# Fitting a minibinder to an archaeal exosome protein

The starting design is a 63-residue minibinder that lays its first strand alongside a strand of its target, an exosome protein from a Thermoprotei archaeon.

Target sequence: MYVVEAVYLEAFVHATESRSKVVRALLSLIPESLHPIIKIVEDKVKGHYGNPIRILRIMIQGGKNAEATVRYLASRLSEDDKKLLSSTFENRISADGKLYLRFDKQYASLGELRLALSEDVIKVVISFRHGVSLKKVCKDLGLIL

Starting binder sequence: MIKKMTLKQIIYLNEALKIYEFRFRDKDGRNYIFVGKFDKVDKLEIGEEYEVEFEGSNFDIYV

Co-folded model of the target and the binder:
């Protein structure tokens, strides 16, 4: 029985940025064994001032694949980032019980997983089964200490 | 057949093999979906018009 139900990933593609580089960055957060079944959806949406924004989205559903993705992220995070995530954990939980993580997009394009210090990010939203202790689950998955 | 259509969405099915799904709409609002190998995805922009040549399941997008 799996406790993670879904993982959602998104990243903006800036006007001067290669979309293939952002695709590579997104895929670097996902176990290679899952890449053949991953669909990346590209859309153009309106930003706050009506400006067009290019966005890439991935939805990983199904407890097996979603939980495997979270365990993969946990195996890739540095101890320093796990400490930061642990000390800020409650600030990253939404009112509906989802965990919001932000990773550095540029480092991800180079194959390195780092919690973001800027706004140029890959946003990851992790959904869990109802009625679980998120802190306990994330410790068991290895995301936090 | 060749139609000039607006690109509405790109779905990246397999980036390593350059396999995509392209969703187009013509001026009458009819939707078209093409799936296959395409090597110039970086030259496409959602919301722009392209000439698309297609027959059965085969297609080509002129960029």
């Amino acid at each position: 029985m799996y406790v993670v139900e879904a993982v959602y990933l998104e990243a903006f593609v800036h006007a001067t940025e290669s979309r293939s580089k952002v695709v590579r960055a997104l895929l670097s957060l996902i176990p290679e064994s899952l890449h053949p079944i991953i669909k990346i959806v590209e859309d153009k949406v309106k930003g706050h001032y009506g400006n067009p924004i290019r966005i890439l989205r991935i939805m990983i559903q199904g407890g097996k694949n979603a939980e495997a993705t979270v365990r993969y992220l946990a195996s890739r995070l540095s101890e320093d980032d796990k400490k930061l995530l642990s000390s800020t954990f409650e600030n990253r939980i939404s009112a509906d019980g989802k965990l919001y993580l932000r990773f550095d997009k540029q480092y991800a394009s180079l194959g390195e997983l780092r919690l973001a210090l800027s706004e140029d990010v890959i946003k990851v939203v992790i959904s869990f089964r109802h009625g679980v202790s998120l802190k306990k689950v994330c410790k068991d998955l290895g995301l936090i200490l | 057949m060749i139609k000039k259509m607006t690109l509405k969405q790109i779905i990246y099915l397999n980036e390593a093999l350059k396999i995509y799904e392209f969703r187009f709409r013509d001026k009458d609002g009819r939707n078209y979906i093409f799936v296959g190998k395409f090597d110039k995805v970086d030259k496409l922009e959602i919301g722009e018009e392209y000439e698309v040549e297609f027959e059965g399941s085969n297609f080509d997008i002129y960029v």

The binder's Ile10 and Tyr12 make backbone hydrogen bonds with the target's Glu42 and Ile40, respectively, and the Tyr12 ring reaches a target helix at Arg19 and Val23. A binder loop, from Val41 to Ile46, meets the target's Arg19 and the stretch from Glu42 to Lys44.

All structures and changes in binding described here are computed, with no laboratory measurement behind them. Each step mutates the current lead, the best design so far, and is compared with it.

## The paired strands and the adjoining loop

What happens when the binder's Gln9 goes to Ile and Leu44 to Met? The predicted effect is strongly negative. In the starting design, Gln9 rests on the target's Val41 and hydrogen bonds to its Asp43, while the Leu44 backbone bonds to target Arg19. The variant has no reliable placement. Isoleucine cannot make the side-chain hydrogen bond of glutamine, but either mutation could be responsible.

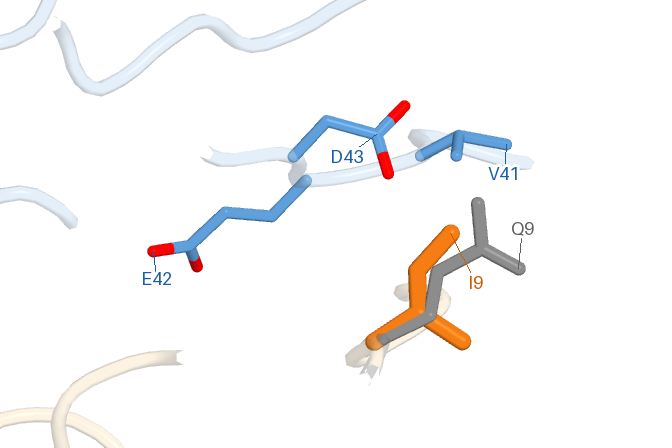
Gln9 to Ile, overlaid on the lead's pose near target Val41, Glu42 and Asp43, with the old side chain gray, the new one orange and target residues blue. Here and below, any dashes link polar atoms that lie close in one sampled model; the discussion ignores those that don't recur across predictions.

How does Ile46 to Arg fare? It ranks far worse. Ile46 lies against the target's Glu42, Asp43 and Lys44, with a backbone hydrogen bond to the lysine, and the arginine variant cannot be docked with confidence. Despite the acids nearby, this site seems to suit a compact hydrophobic group better than a long, charged one.

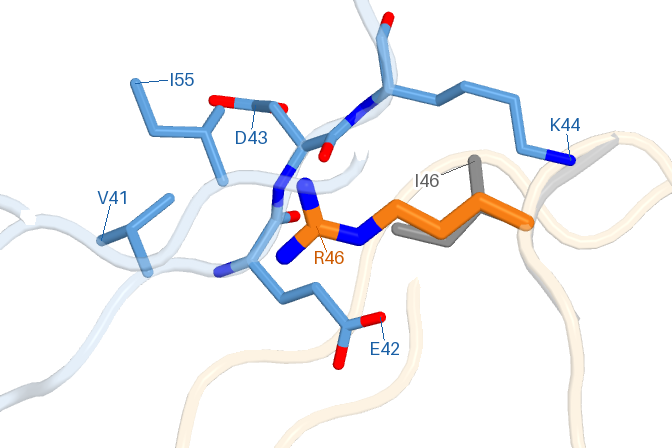
Ile46 to Arg, overlaid on the lead's pose beside target Glu42, Asp43 and Lys44.

And Gly47 to Asp, one position along? The ranking is essentially unchanged, so the lead stays. Gly47 has no consistent contact with the target, and the aspartate only grazes target Lys44. Opposite charges that hardly meet apparently add little.

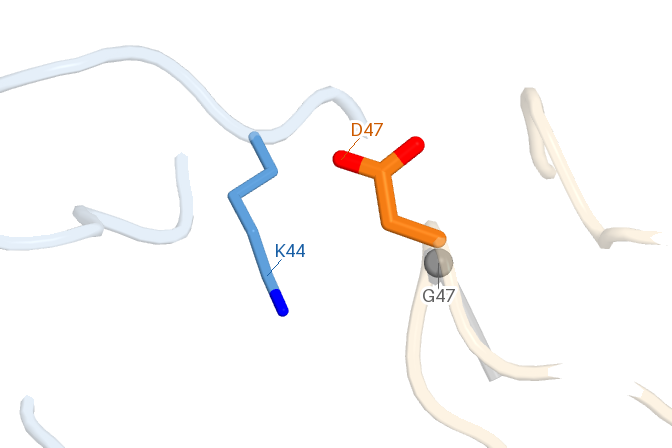
Gly47 to Asp, with target Lys44.

What does Ile10 to Val do? The modelled interaction gets weaker. Valine keeps the backbone pairing with target Glu42 but, being a carbon shorter, no longer packs against that residue. The binder's Tyr12 also loses its hydrogen bond to target Arg19, which gains a salt bridge with binder Glu45. The new charge pair does not seem to cover the losses.

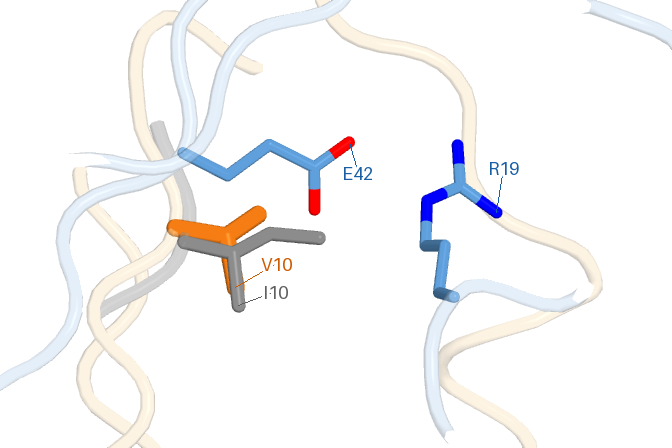
Ile10 to Val, with target Arg19 and Glu42.

What of Ile10 to His together with Ile46 to Val? The pair is far inferior by the score. Both isoleucines pack against target Glu42 in the lead, and with both replaced the binding pose is uncertain. A polar ring and a shortened side chain plausibly cover this patch less well, though their effects cannot be separated.

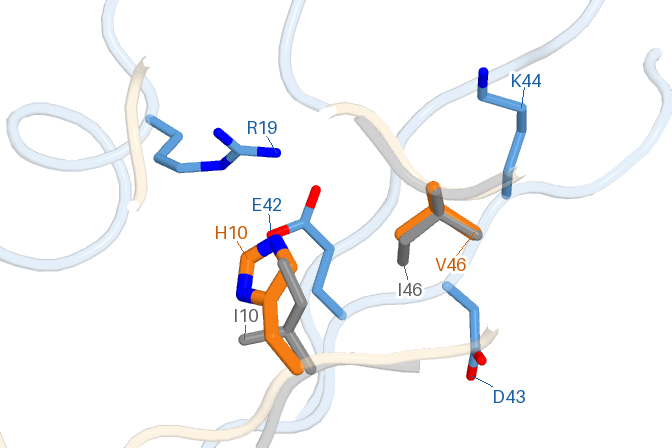
Ile10 to His and Ile46 to Val, overlaid on the lead's pose near target Arg19, Glu42, Asp43 and Lys44.

## Along the binder's first strand

How do Tyr12 to Glu and Glu15 to Asp affect the design? Together they are computed to be highly unfavorable. Tyr12 nestles among the target's Arg19, Val23, Ile40 and Glu42 and hydrogen bonds to both charged residues, while Glu15 leans on Val23. No dependable pose remains. Losing the ring and placing an acid near target Glu42 could be costly, and the shorter Asp15 may contribute too.

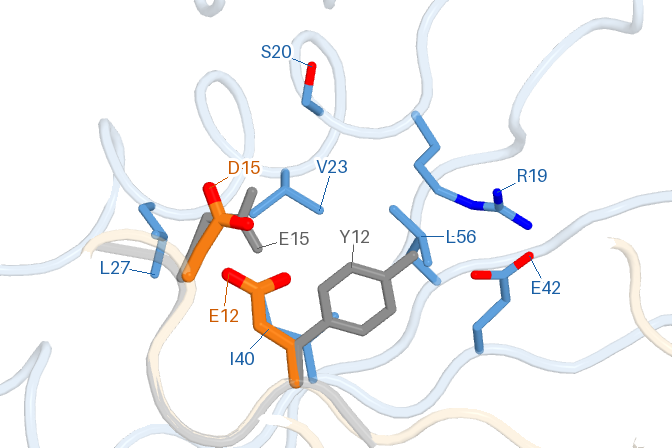
Tyr12 to Glu and Glu15 to Asp, overlaid on the lead's pose among target Arg19, Val23, Ile40 and Glu42.

What follows from Ile10 to Thr? The variant ranks far worse, and its position on the target is unresolved. Threonine has roughly the shape of valine, with a hydroxyl in place of a methyl. Since valine keeps the strand pairing with target Glu42, the likely lesson is that position 10 needs hydrophobic character as well as size.

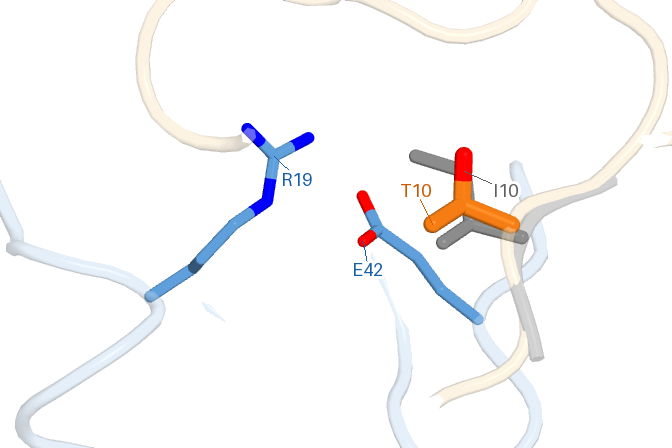
Ile10 to Thr, overlaid on the lead's pose with target Arg19 and Glu42.

Where does Tyr12 to Met leave the binder? The modelled interaction gets much weaker, with no trustworthy arrangement of the two chains. Methionine could in principle suit the target's Val23 and Ile40, but it offers neither a flat ring nor a hydroxyl for Arg19 and Glu42. Hydrophobicity alone appears insufficient here.

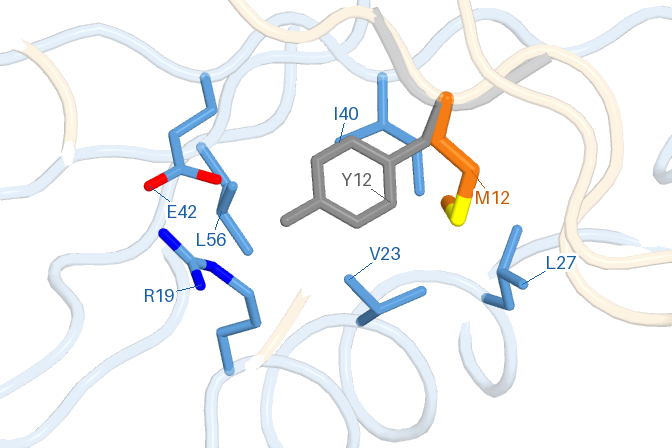
Tyr12 to Met, overlaid on the lead's pose among target Arg19, Val23, Ile40 and Glu42.

What is the effect of Gln9 to Met alone? It is predicted to be strongly negative, and the docking becomes unreliable. Methionine is about as long as glutamine and might still lie on target Val41, but it has no amide to bond with target Asp43. Both hydrophobic replacements tried here lack that group, which suggests that the polar contact matters.

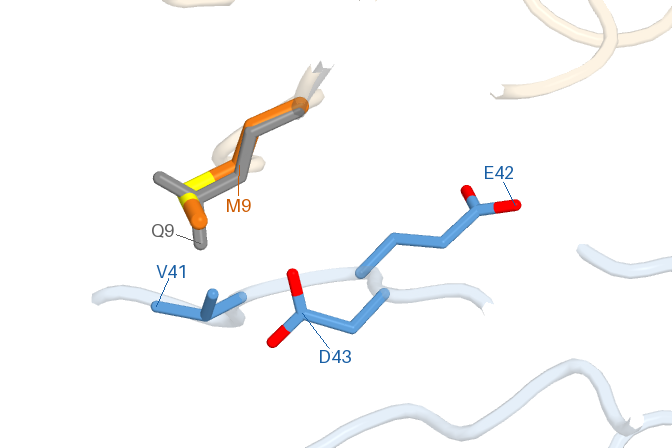
Gln9 to Met, overlaid on the lead's pose beside target Val41, Glu42 and Asp43.

## Around the target's Arg19

How does the binder respond to Asp42 to Asn with Glu45 to Asn? It ranks far worse and has no well-defined pose. In the lead, Asp42 just brushes the target's Arg19 and Ser20, and Glu45 forms a salt bridge with target Lys44. Neutralizing both acids probably reduces attraction to these basic residues, but the share of each is unknown.

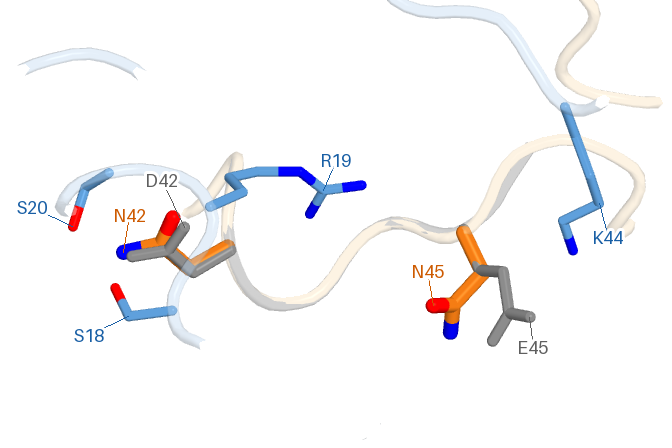
Asp42 to Asn and Glu45 to Asn, overlaid on the lead's pose near target Arg19, Ser20 and Lys44.

What about Glu45 to Phe? This mutation is computed to be unfavorable. The salt bridge to target Lys44 disappears, and the ring settles against target Arg54 instead. Aromatic rings often pack well on arginine, but here that contact seems worth less than the charge pair.

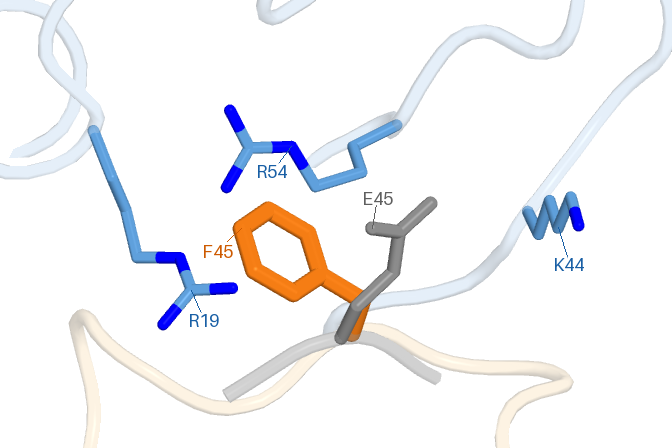
Glu45 to Phe, with target Arg19, Lys44 and Arg54.

What comes of Ile10 to Ala plus Tyr12 to Asn? The result is far inferior by the score, and no clear complex emerges. These positions pair with the target strand and supply side chains that pack on its Glu42 and Ile40. Shrinking both presumably leaves too little surface to support the pairing, although neither change is tested alone.

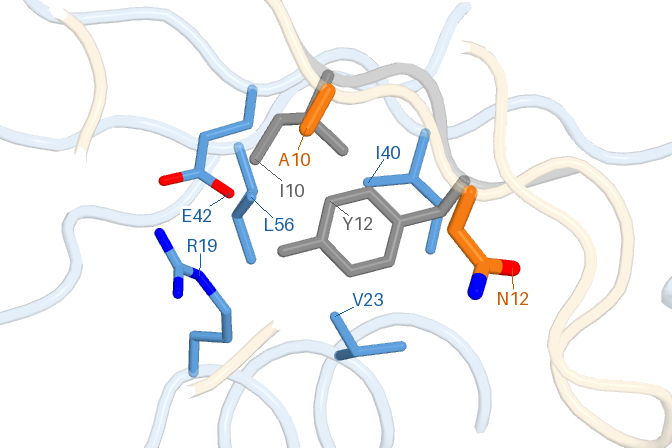
Ile10 to Ala and Tyr12 to Asn, overlaid on the lead's pose near target Arg19, Val23, Ile40 and Glu42.

How does Tyr12 to Phe compare with the current lead? The modelled interaction gets weaker. The ring still sits on the target's Arg19, Val23 and Ile40, and the backbone bond to Ile40 survives. Without the hydroxyl, the hydrogen bonds to Arg19 and Glu42 vanish, and neither this residue nor binder Ile10 packs on Glu42, although binder Asp42 gains a salt bridge to Arg19. Set beside the methionine result, this suggests that the ring holds the pose and the hydroxyl reinforces it.

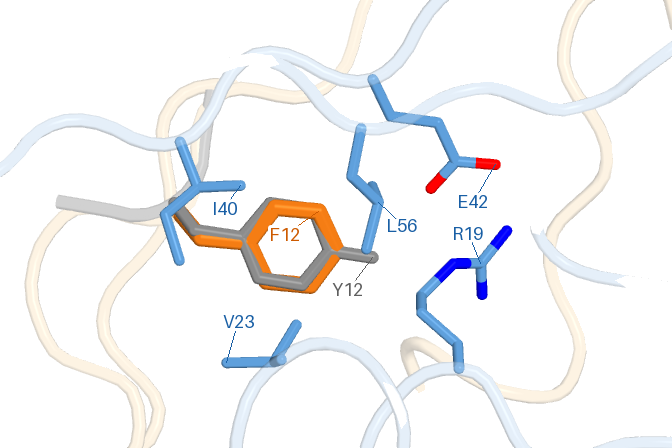
Tyr12 to Phe, with target Arg19, Val23, Ile40 and Glu42.

What do Asp42 to Tyr and Leu44 to Asp produce? Their predicted effect is strongly negative, leaving the binder without a convincing placement. The first removes an acid near target Arg19. The second puts a charge on a hydrophobic residue whose backbone bonds to that arginine. Either might disturb the loop.

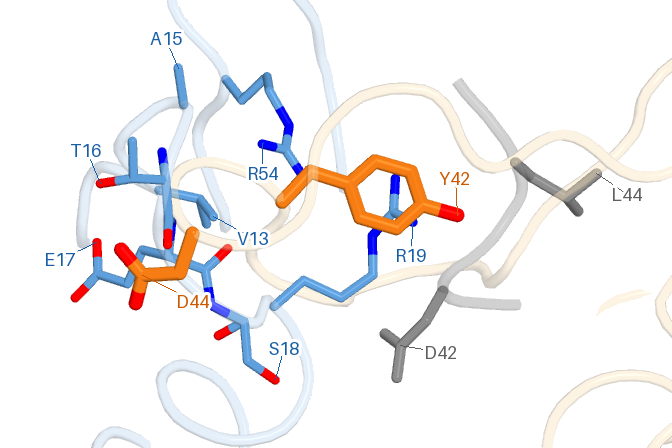
Asp42 to Tyr and Leu44 to Asp, overlaid on the lead's pose near target Glu17, Ser18, Arg19 and Arg54.

And Asp42 to Gly by itself? It ranks far worse, with the pose in doubt. The aspartate's faint contact with target Arg19 and Ser20 does not explain so large a drop. Every replacement tried here removes the negative charge, so attraction to Arg19 may matter, and glycine may also loosen the loop.

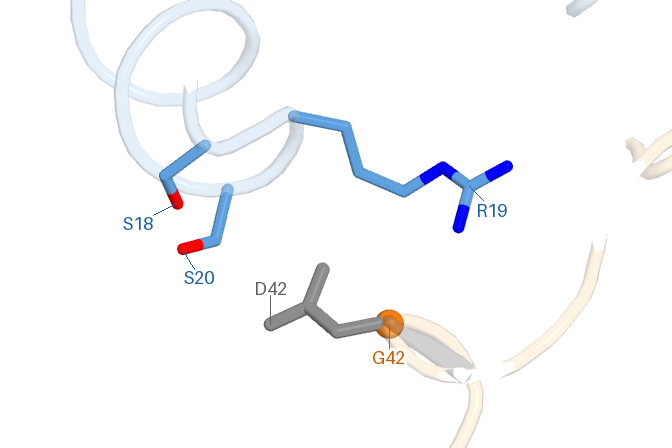
Asp42 to Gly, overlaid on the lead's pose beside target Ser18, Arg19 and Ser20.

## The rim of the interface and the binder's body

How does Leu13 to Trp turn out? It is computed to be highly unfavorable. Leu13 rests against target Lys39 at one end of the strand pairing, and the tryptophan variant finds no reliable fit. The large, rigid indole may be hard to accommodate there.

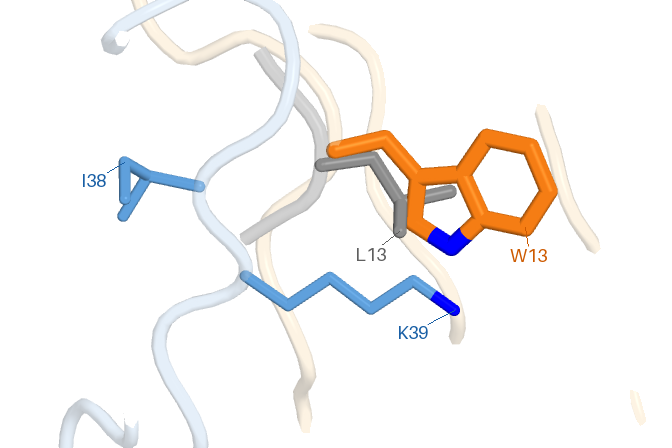
Leu13 to Trp, overlaid on the lead's pose with target Ile38 and Lys39.

What happens with Glu15 to Phe and Ser57 to Asp? The modelled interaction gets stronger, and this variant becomes the current lead. Where Glu15 touches only target Val23, Phe15 spreads across Ser20, Val23 and Leu27, and binder Tyr12 now also reaches target Leu56. Position 57 has no lasting target contact before or after. A ring on a largely hydrophobic helix face is the plausible source of the gain, but no variant separates the two mutations.

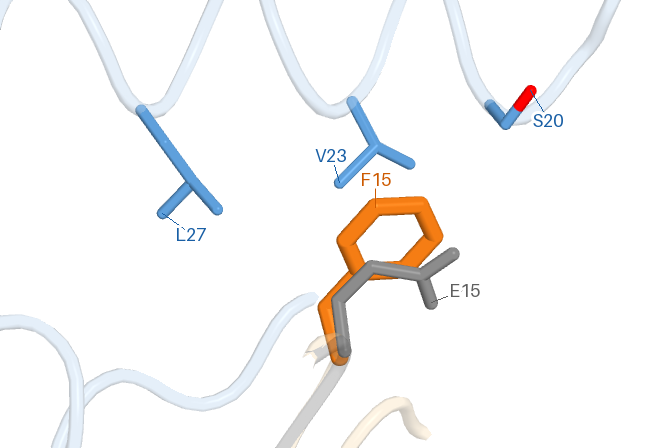
Glu15 to Phe, with target Ser20, Val23 and Leu27.

What does Val35 to Lys do to this lead? It ranks far better and is carried forward along with Phe15 and Asp57. Neither valine nor lysine at this position, in the binder's third strand, makes a steady contact with the target. Binder Ile11 newly packs on target Lys39, but the contacts do not account for a gain this large. An indirect effect on the binder's fold or seating is possible.

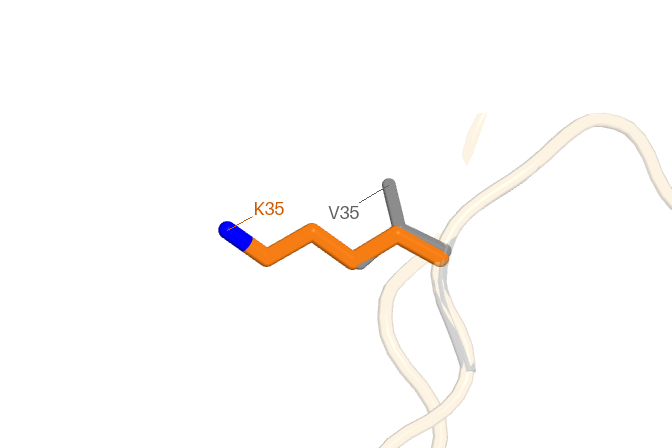
Val35 to Lys, with no target residue near enough to draw.

And Arg30 to Lys, in the same strand? The predicted effect is neutral, and the mutation is not kept. Both side chains are positively charged and neither consistently touches the target, so the interface has little reason to change.

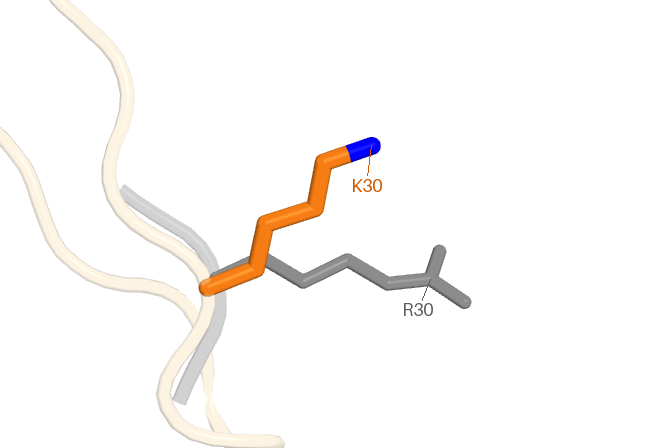
Arg30 to Lys, with no target residue in drawing range.

## What this target wants

The best design carries Glu15 to Phe, Val35 to Lys and Ser57 to Asp. It ranks far better than the start, and its interface is predicted with confidence.

Final binder sequence: MIKKMTLKQIIYLNFALKIYEFRFRDKDGRNYIFKGKFDKVDKLEIGEEYEVEFEGDNFDIYV

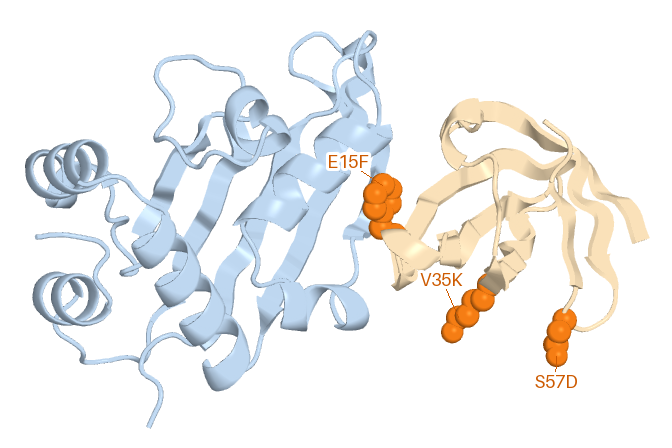
The final complex, with the target pale blue, the binder pale orange and the side chains that differ from the start as orange spheres.

The predictions favor a binder strand paired with the target's Ile40 and Glu42 and supported by specific side chains. Binder position 12 does best with tyrosine, whose ring covers the target's Val23, Ile40 and Leu56 and whose hydroxyl suits Arg19 and Glu42. Position 10 prefers isoleucine against target Glu42, position 9 a hydrogen-bonding glutamine for target Asp43, and position 13 leucine over tryptophan beside target Lys39.

In the binder's loop, the predictions favor isoleucine at 46 and acids at 42 and 45. In the final model, Asp42 forms a salt bridge with target Arg19 and a hydrogen bond with Ser20, Glu45 pairs with target Lys44, and the backbones of binder Val41 and Leu44 hold Arg19. An aromatic ring at 15 appears to suit the target's Val23 and Leu27, though it is only tested alongside Asp57. Lysine at 35 is strongly favored for reasons the contacts leave open.

The changes to avoid, by these predictions, are a smaller or more polar residue at 10, loss of the ring or hydroxyl at 12, a hydrophobic residue at 9, tryptophan at 13, arginine at 46, and removal of the acid at 42 or 45.